Substitutions in a minibinder against 6-carboxy-5,6,7,8-tetrahydropterin synthase

The starting design was a helical minibinder of 90 residues, modelled against a patch of loops and short strand segments on bacterial 6-carboxy-5,6,7,8-tetrahydropterin synthase. All structures and binding effects came from a computer model, and none was measured.

Target sequence: MSLSTTSEIRVTRVVDFCAAHRYHSDALSEEENARLFGKCHRPHGHGHNYRLEVTVGGPVDPITGMVINLADLDRILREQVIDQLDHSFLNHDIDHFAAVVPTTENIVLWLVDMLEPVLGAIGVSLRHLRLHESDTLFAEVEL

Starting binder sequence: GGFDEEMENSPAWKALPENLQEYIRKGYEYLIENAERLDEDPELMEDIADMFEEDIENGEIDEDEMDMIKFMLEKMMMKRFGVTSEELHR

Predicted structure:
């Protein structure tokens, strides 16, 4: 058994998008929202330039030499991430975030739910997501 | 033409304070009048900041509000004219 037929190789693709959000919870009073979320609670919202690192895993196909066709991965990320999130006001444009506070953590969890079944359908596993909200702040999940 | 009816009915628009809505309307009118430059002149969106420079200096709007005005205008232009965010940001 060679390492190439039984070993998992991880491939990471990076995409960027811009989105706006506001932190607000209906479970909290207005005073509590303002105290907890501060400037993130302003009704007009504010934007971030997000950077998403998507890591998939699988064996290297012995015929093609690939874990995944990068054109297929790029199409999936365009359709599932860019087309939905780029220039979205998350609270208002994405149904999930009408009720769930669009924190970096919750965006990561939403992305897992969106990407995992699509990637699985083409024979690769989602292994890791890292979402940077800025150069100094990210949330991540290992799968 | 007129303002973007789909945007005016959206929750994102309705959440904005009226003064920001008016700035966005003014910026939209300018961009429509200069629409032929959208994919040729990457600095067209910077004209928006210049239009409202005095209002920023006077404190009528702050920098975060100006950022949201630009964000909303970019969103509207991308949808209306089929331009990419890269074309708007150059």
């Amino acid at each position: 058994m060679s390492l190439s037929t039984t070993s998992e190789i991880r491939v990471t693709r990076v995409v960027d998008f811009c989105a706006a959000h506001r932190y607000h919870s209906d479970a909290l009073s207005e005073e509590e929202n303002a105290r907890l979320f501060g400037k993130c609670h302003r009704p007009h919202g504010h934007g971030h330039n997000y950077r998403l690192e998507v890591t998939v895993g699988g064996p290297v196909d012995p015929i093609t030499g690939m874990v995944i066709n990068l054109a297929d991965l790029d199409r999936i990320l365009r359709e599932q991430v860019i087309d939905q999130l780029d220039h979205s006001f998350l609270n208002h444009d994405i149904d999930h975030f009408a009720a769930v506070v669009p924190t970096t953590e919750n965006i990561v969890l939403w992305l897992v739910d969106m990407l995992e079944p699509v990637l699985g359908a083409i024979g690769v596993s989602l292994r890791h997501l890292r979402l940077h909200e800025s150069d100094t702040l990210f949330a991540e999940v290992e799968l | 033409g007129g303002f973007d009816e789909e945007m005016e009915n959206s929750p994102a628009w309705k959440a904005l304070p009226e003064n920001l809505q008016e700035y966005i309307r003014k910026g939209y009118e300018y961009l429509i009048e200069n629409a032929e430059r959208l994919d040729e002149d990457p600095e067209l969106m910077e004209d928006i900041a210049d239009m409202f420079e005095e209002d920023i200096e006077n404190g009528e709007i702050d920098e975060d509000e100006m950022d949201m005005i630009k964000f909303m205008l970019e969103k509207m232009m991308m949808k209306r004219f089929g331009v990419t965010s890269e074309e708007l940001h150059r």

The binder's fifth helix made most of the contacts. At one end, D62 from the preceding loop joined D64 and E65 in salt bridges with target R42. In the middle, M68 and F71 lay against the surface around target A20. Further along, E74, K75 and M78 met target H87. Binder P11, A12 and A15, in the second helix, rested on target H92, while L16 and L20 touched target H44.

Each mutant was made from the best design so far, called the baseline, and compared with it.

The first mutant, K75E, scored far below the baseline. Binder K75 had hydrogen-bonded to the backbone of target H87 and formed a salt bridge with target D93. Glutamate cannot donate that hydrogen bond and would probably repel D93, although the mutant could not be placed reliably enough to show this.

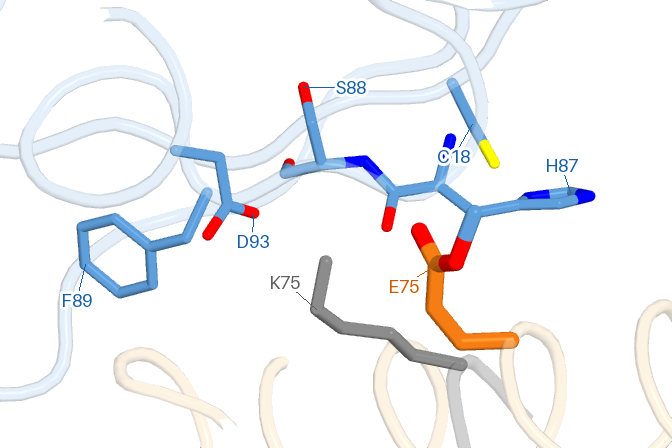
K75E near target H87, F89 and D93, with the old side chain in gray, the new one in orange and target residues in blue. The close-ups each come from a single predicted structure, whose polar contacts are dashed; the text counts only contacts that most of the models share.

With P11I, in the second helix, predicted affinity fell. The proline had rested against target H92, and the mutant had no well-defined binding position. A bulkier, branched side chain may have fitted poorly there, or the helix may have shifted.

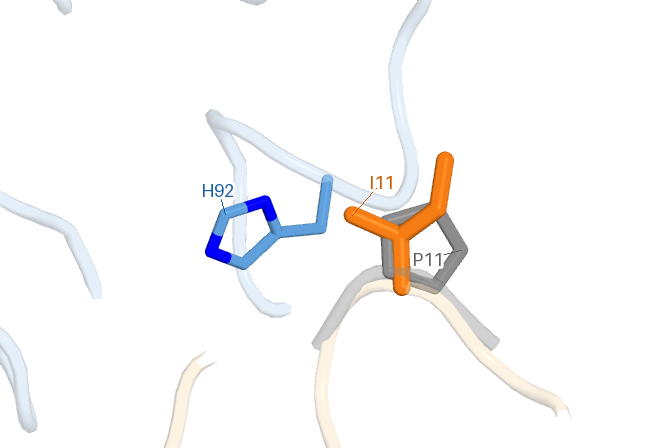
Binder P11I beside target H92.

F71Y was predicted to be severely damaging. The phenylalanine ring had contacted target C18, A19 and A20 on a strand, and H87 and S88 on a loop. No dependable complex emerged for tyrosine, whose added hydroxyl plausibly lacked either room or a hydrogen-bond partner on this largely nonpolar surface.

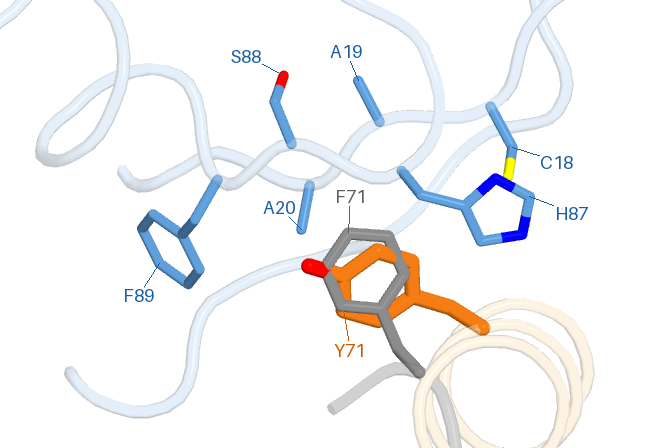
F71Y among target C18, A19, A20, H87 and S88.

A15L underperformed in silico. The alanine had touched target H92 from the second helix. Leucine offered more hydrophobic surface, but the mutant's placement was uncertain, so the contacts did not explain the loss.

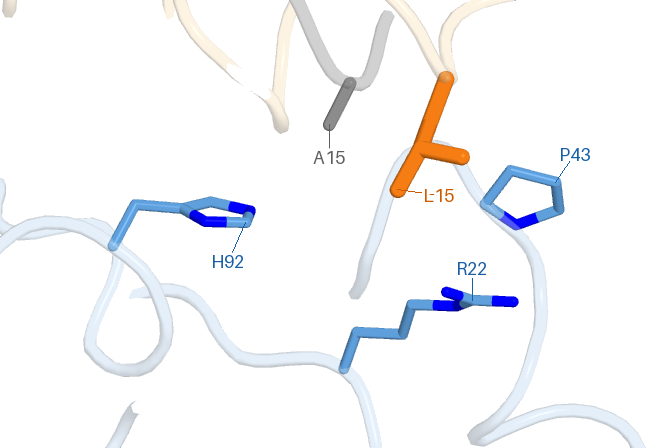
A15L with target R22, P43 and H92.

The M68Q mutant was expected to be a much weaker binder. Methionine had reached from the fifth helix to target A20, H44, G45, H46 and F89, at the centre of the site. Glutamine is similar in length, but its amide is costly to remove from water, which may be why no convincing bound arrangement was found.

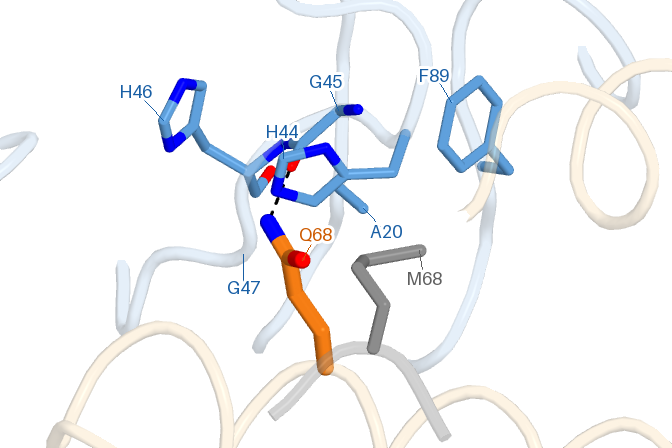
M68Q among target A20, H44, G45, H46 and F89.

Predicted affinity fell sharply with A15K. A long, positively charged side chain replaced the methyl group that had met target H92, and the complex became poorly defined. The charge may have been unwelcome, since target R22 lay nearby.

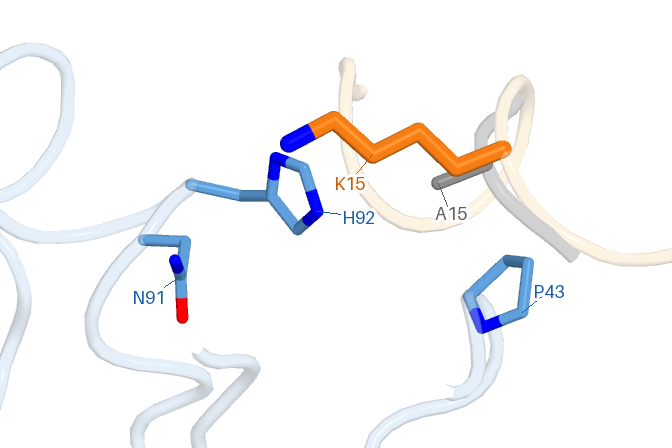
A15K, overlaid on the baseline's pose, near target P43, N91 and H92.

The double mutant R37L and E65D scored below the baseline. Binder R37, in a loop, had made no lasting contact with the target, whereas E65 had paired with target R42 and leaned on H44. Shortening E65 was the likelier cause, but the pair did not separate the two effects or yield a trustworthy structure.

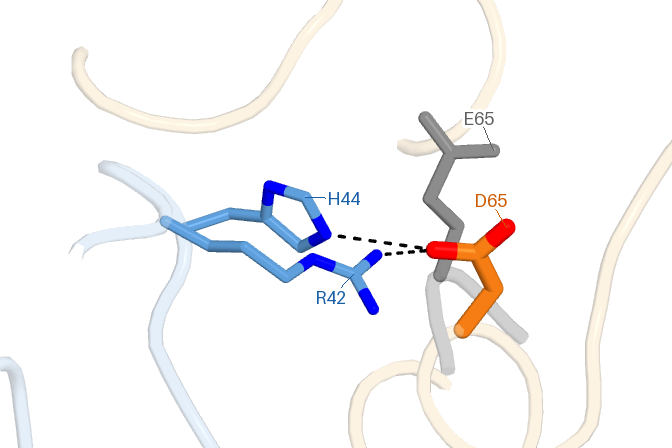
E65D beside target R42 and H44.

L16K underperformed by a wide margin in silico. The leucine, in the loop after the second helix, had lain against target H44. Lysine probably spoiled that nonpolar contact by bringing a charge to it, though the mutant's position on the target remained unresolved.

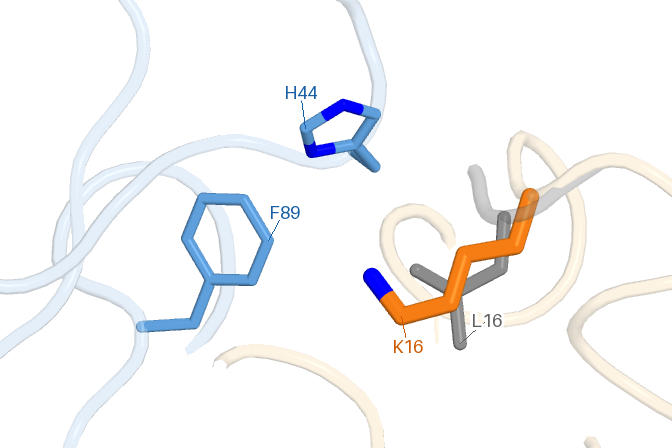
L16K, superimposed on the baseline's pose, with target H44 and F89.

E74D scored above the baseline and was carried forward. The glutamate, in the fifth helix, had hydrogen-bonded to target H87, while the shorter aspartate kept the charge and only grazed that residue. The contacts did not explain the gain, but they suggested that this hydrogen bond was dispensable.

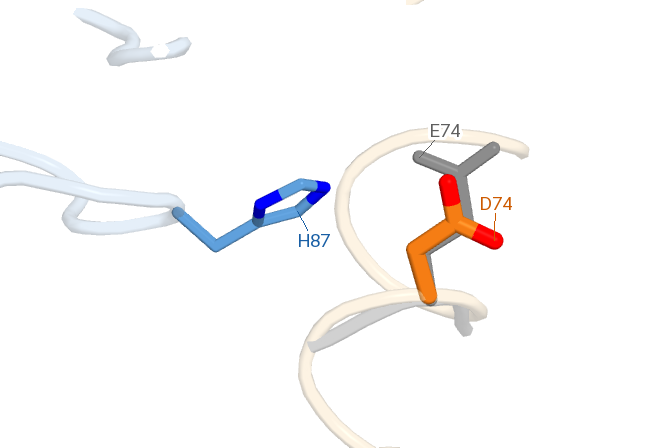
E74D next to target H87.

E65D, made alone on the new baseline, was predicted to be strongly damaging. Glutamate had again contacted target R42 and H44, and the aspartate mutant could not be positioned with confidence. Because the charge was unchanged, shape seemed to matter: losing a methylene shortens the reach toward R42 and leaves less nonpolar surface for H44.

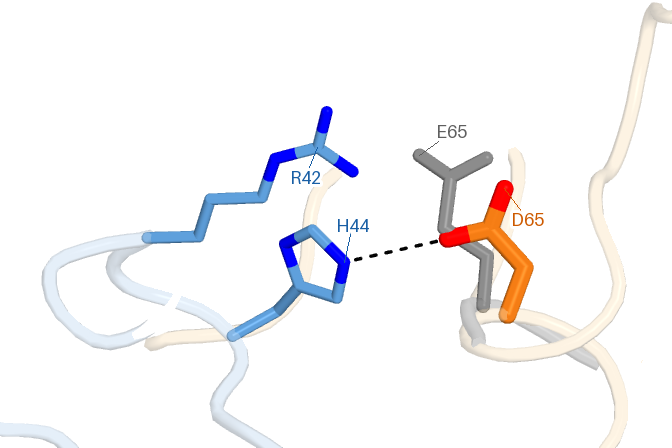
The single substitution E65D with target R42 and H44.

Predicted affinity rose with A12L and L16F together, and both were kept. In the baseline, A12 had touched only target F89, whereas leucine reached H92 as well. F16 preserved the contact with target H44, now through an aromatic ring. Meanwhile binder P11 and A15 lost their contacts with H92, and P17 lost its contact with H44. Fuller hydrophobic packing probably outweighed those losses, but neither substitution could be credited alone.

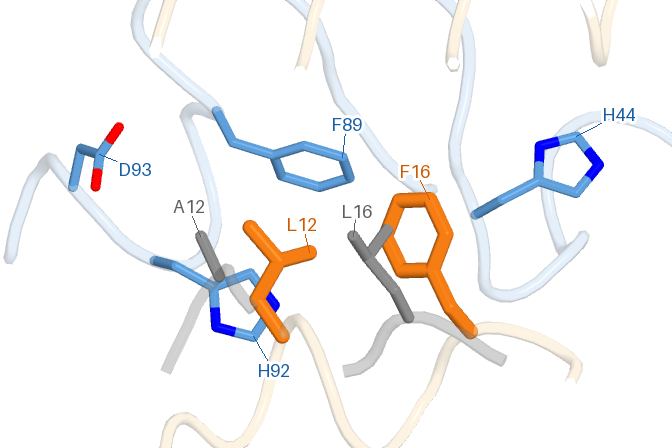
A12L and L16F with target H44, F89, H92 and D93.

M68Q was tried again in this background and scored far below the baseline. Methionine had retained its contacts with target A20, H44, G45, H46 and F89, and glutamine again left the binding mode uncertain. The larger side chains at binder positions 12 and 16 apparently did not relieve the need for a nonpolar residue here.

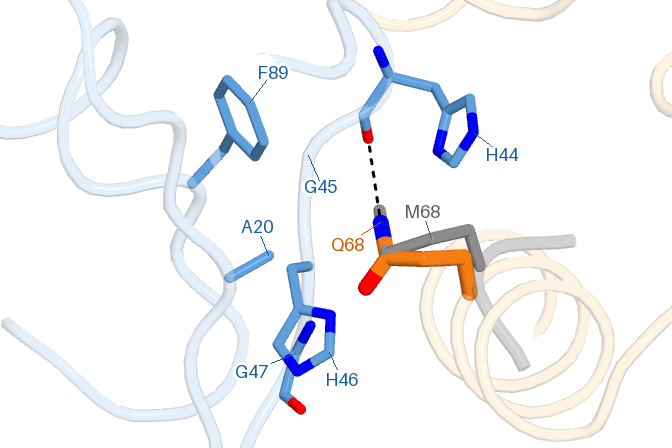
M68Q in the later background, among target A20, H44, H46 and F89.

The L12E mutant was expected to be a weaker binder. Glutamate still lay against target F89 and H92, as leucine had, and binder P11 regained contact with H92. However, the new carboxylate sat close to target D93. Repulsion there, together with a charge beside the F89 ring, probably cost more than the extra contact returned.

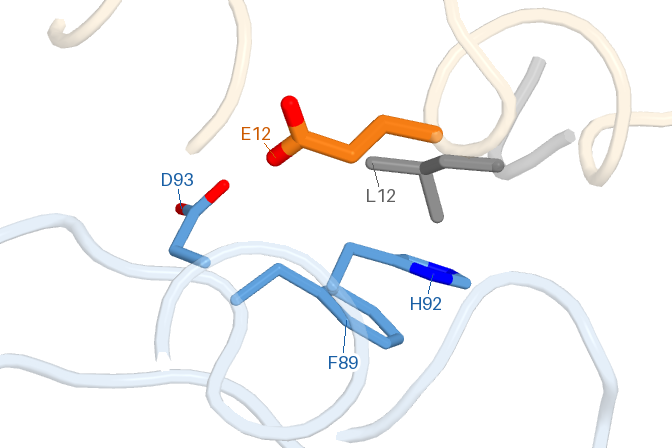
L12E near target F89, H92 and D93.

L20F, in the third helix, outperformed the baseline in silico and was retained. Like leucine, phenylalanine rested on target H44. The new contacts appeared in the adjoining binder loop, where F16 reached target F89 and P17 reached target P43. The larger ring may have helped to seat that loop, a reminder that a substitution can act through its neighbours.

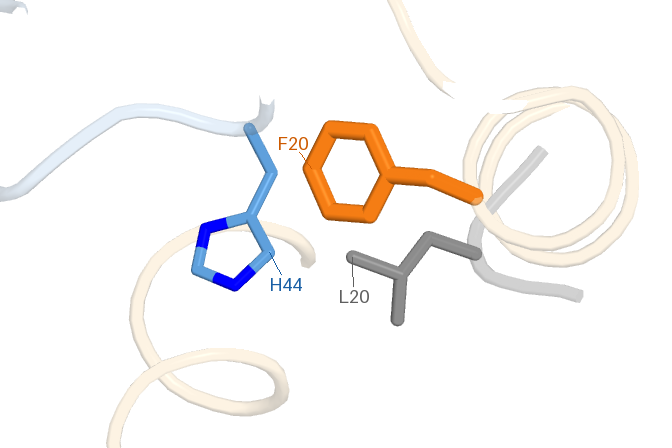
L20F against target H44.

The combination of D41F, D64Q and E65V was predicted to be advantageous and became the baseline. Position 41, in the fourth helix, had no persistent target contact before or after. Q64 exchanged the salt bridge with target R42 for a hydrogen bond, lay against R42 and H46, and hydrogen-bonded to the backbone of G45. E65 had by then been touching only target H44, and valine kept that contact without a charge. Binder P17 also returned to H44. The richer contacts of Q64 and the nonpolar V65 were both plausible contributors, though neither was isolated.

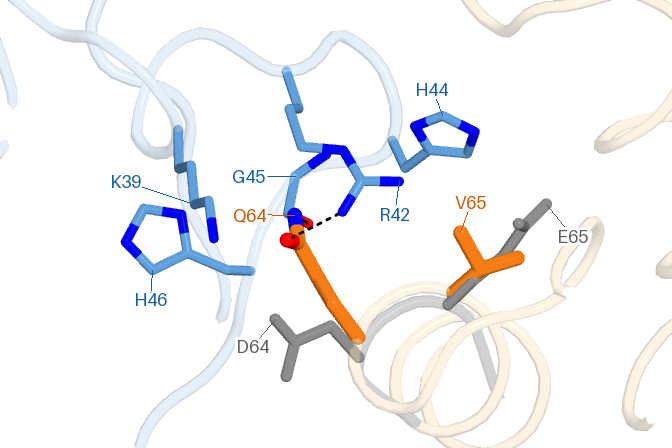
D64Q and E65V with target R42, H44, G45 and H46.

Together, P11S, A15K and K75R caused a large fall in predicted affinity. Serine lost the proline's faint contact with target H92. A15 had just brushed target P43, and lysine put a positive charge near target R22. R75 kept the salt bridge with target D93 and touched H87, but lost the hydrogen bond to its backbone. Repulsion at position 15 fitted the earlier A15K result, although the other substitutions may have added to the damage.

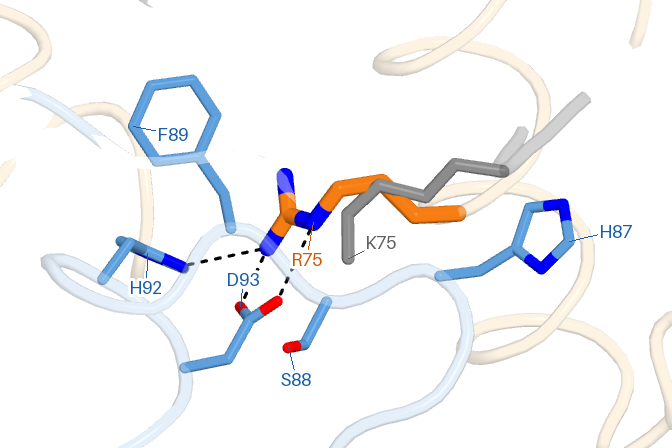
K75R near target H87, F89, H92 and D93.

A mutant carrying L12S, F71V and K75R scored far below the baseline. L12 had covered target F89 and H92, F71 had spanned the surface from target C18 to S88, and K75 had engaged H87 and D93. Serine and valine probably left too little side chain to fill the two hydrophobic contacts. With simultaneous changes and no reliable complex, the arginine's share stayed unknown.

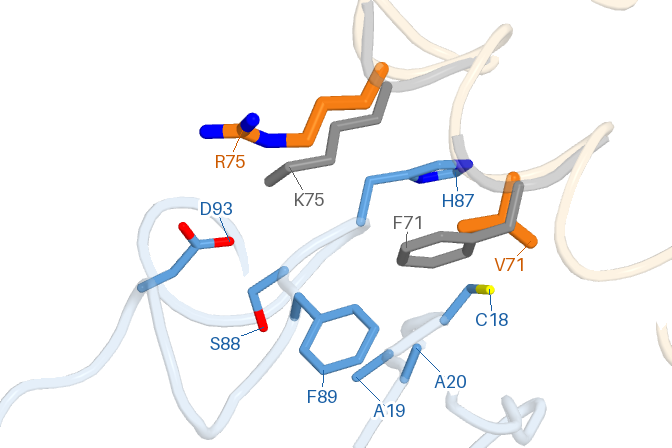
K75R and F71V, overlaid on the baseline's pose, with target C18, A19, A20, H87 and D93.

K75D was predicted to be highly damaging. Both the backbone hydrogen bond to target H87 and the salt bridge disappeared, leaving aspartate close to the like charge of target D93. Along the same helix, Q64 lost target H46 and F71 lost target C18. Taken with K75E, this suggested that an acid was unsuitable here at either length.

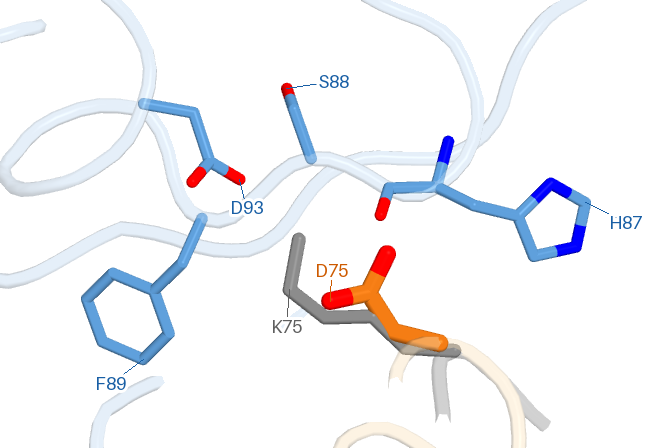
K75D with target H87, S88, F89 and D93.

With P11A, A15Q and N19D, the design was expected to be a stronger binder, and all three were kept. A11 only skimmed target H92, as proline had, and position 19 in the third helix made no stable target contact in either form. Where A15 had scarcely reached target P43, glutamine lay against it and hydrogen-bonded to both its backbone and H92. A neutral amide can make such a bridge, which leucine cannot, without bringing lysine's charge toward target R22. Q15 was thus the likeliest contributor, although it was not tested alone.

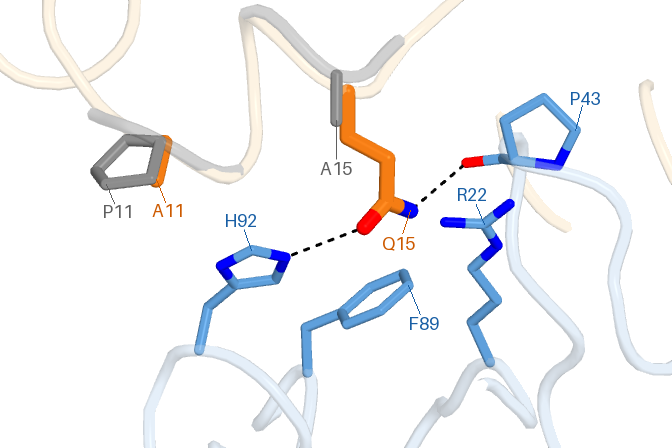
A15Q and P11A with target R22, P43, F89 and H92.

That mutant was the best design overall, scoring far above the start with a confidently predicted interface. It carried P11A, A12L, A15Q, L16F, N19D, L20F, D41F, D64Q, E65V and E74D.

Final binder sequence: GGFDEEMENSALWKQFPEDFQEYIRKGYEYLIENAERLDEFPELMEDIADMFEEDIENGEIDEQVMDMIKFMLDKMMMKRFGVTSEELHR

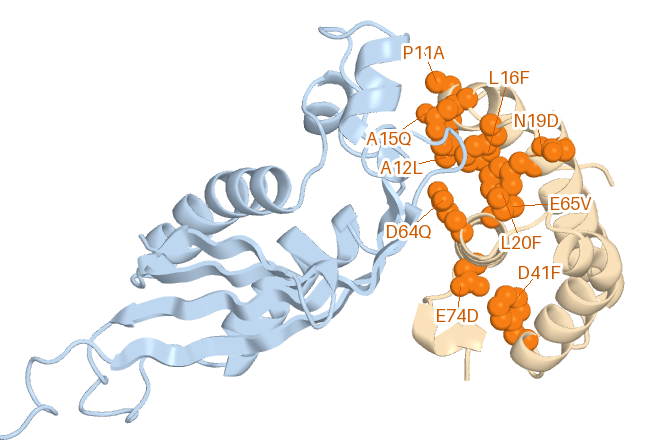
The final complex, with the target in pale blue, the binder in pale orange and side chains that differ from the start as orange spheres.

The predictions favored a binder anchored by M68, F71 and K75 on the fifth helix. These supplied a flexible nonpolar side chain between target H44 and F89, an unsubstituted aromatic ring over target C18, A19 and A20, and a lysine reaching both target D93 and the H87 backbone. Around them, the preferred designs had leucine at binder position 12 against target F89 and H92, and phenylalanines at 16 and 20 with valine at 65 around target H44. Glutamines at 15 and 64 hydrogen-bonded to the target's backbone and side chains, D62 kept a salt bridge with target R42, and D74 and M78 rested on target H87. Of the retained substitutions, only E74D and L20F were supported individually.

The predictions argued against acids facing target D93 from binder positions 12 or 75, lysine at 15 or 16, glutamine at 68, tyrosine at 71 and aspartate at 65. Added hydrophobic bulk was disfavored at 11 and 15, and was best supported at 20, where it met the ring of target H44.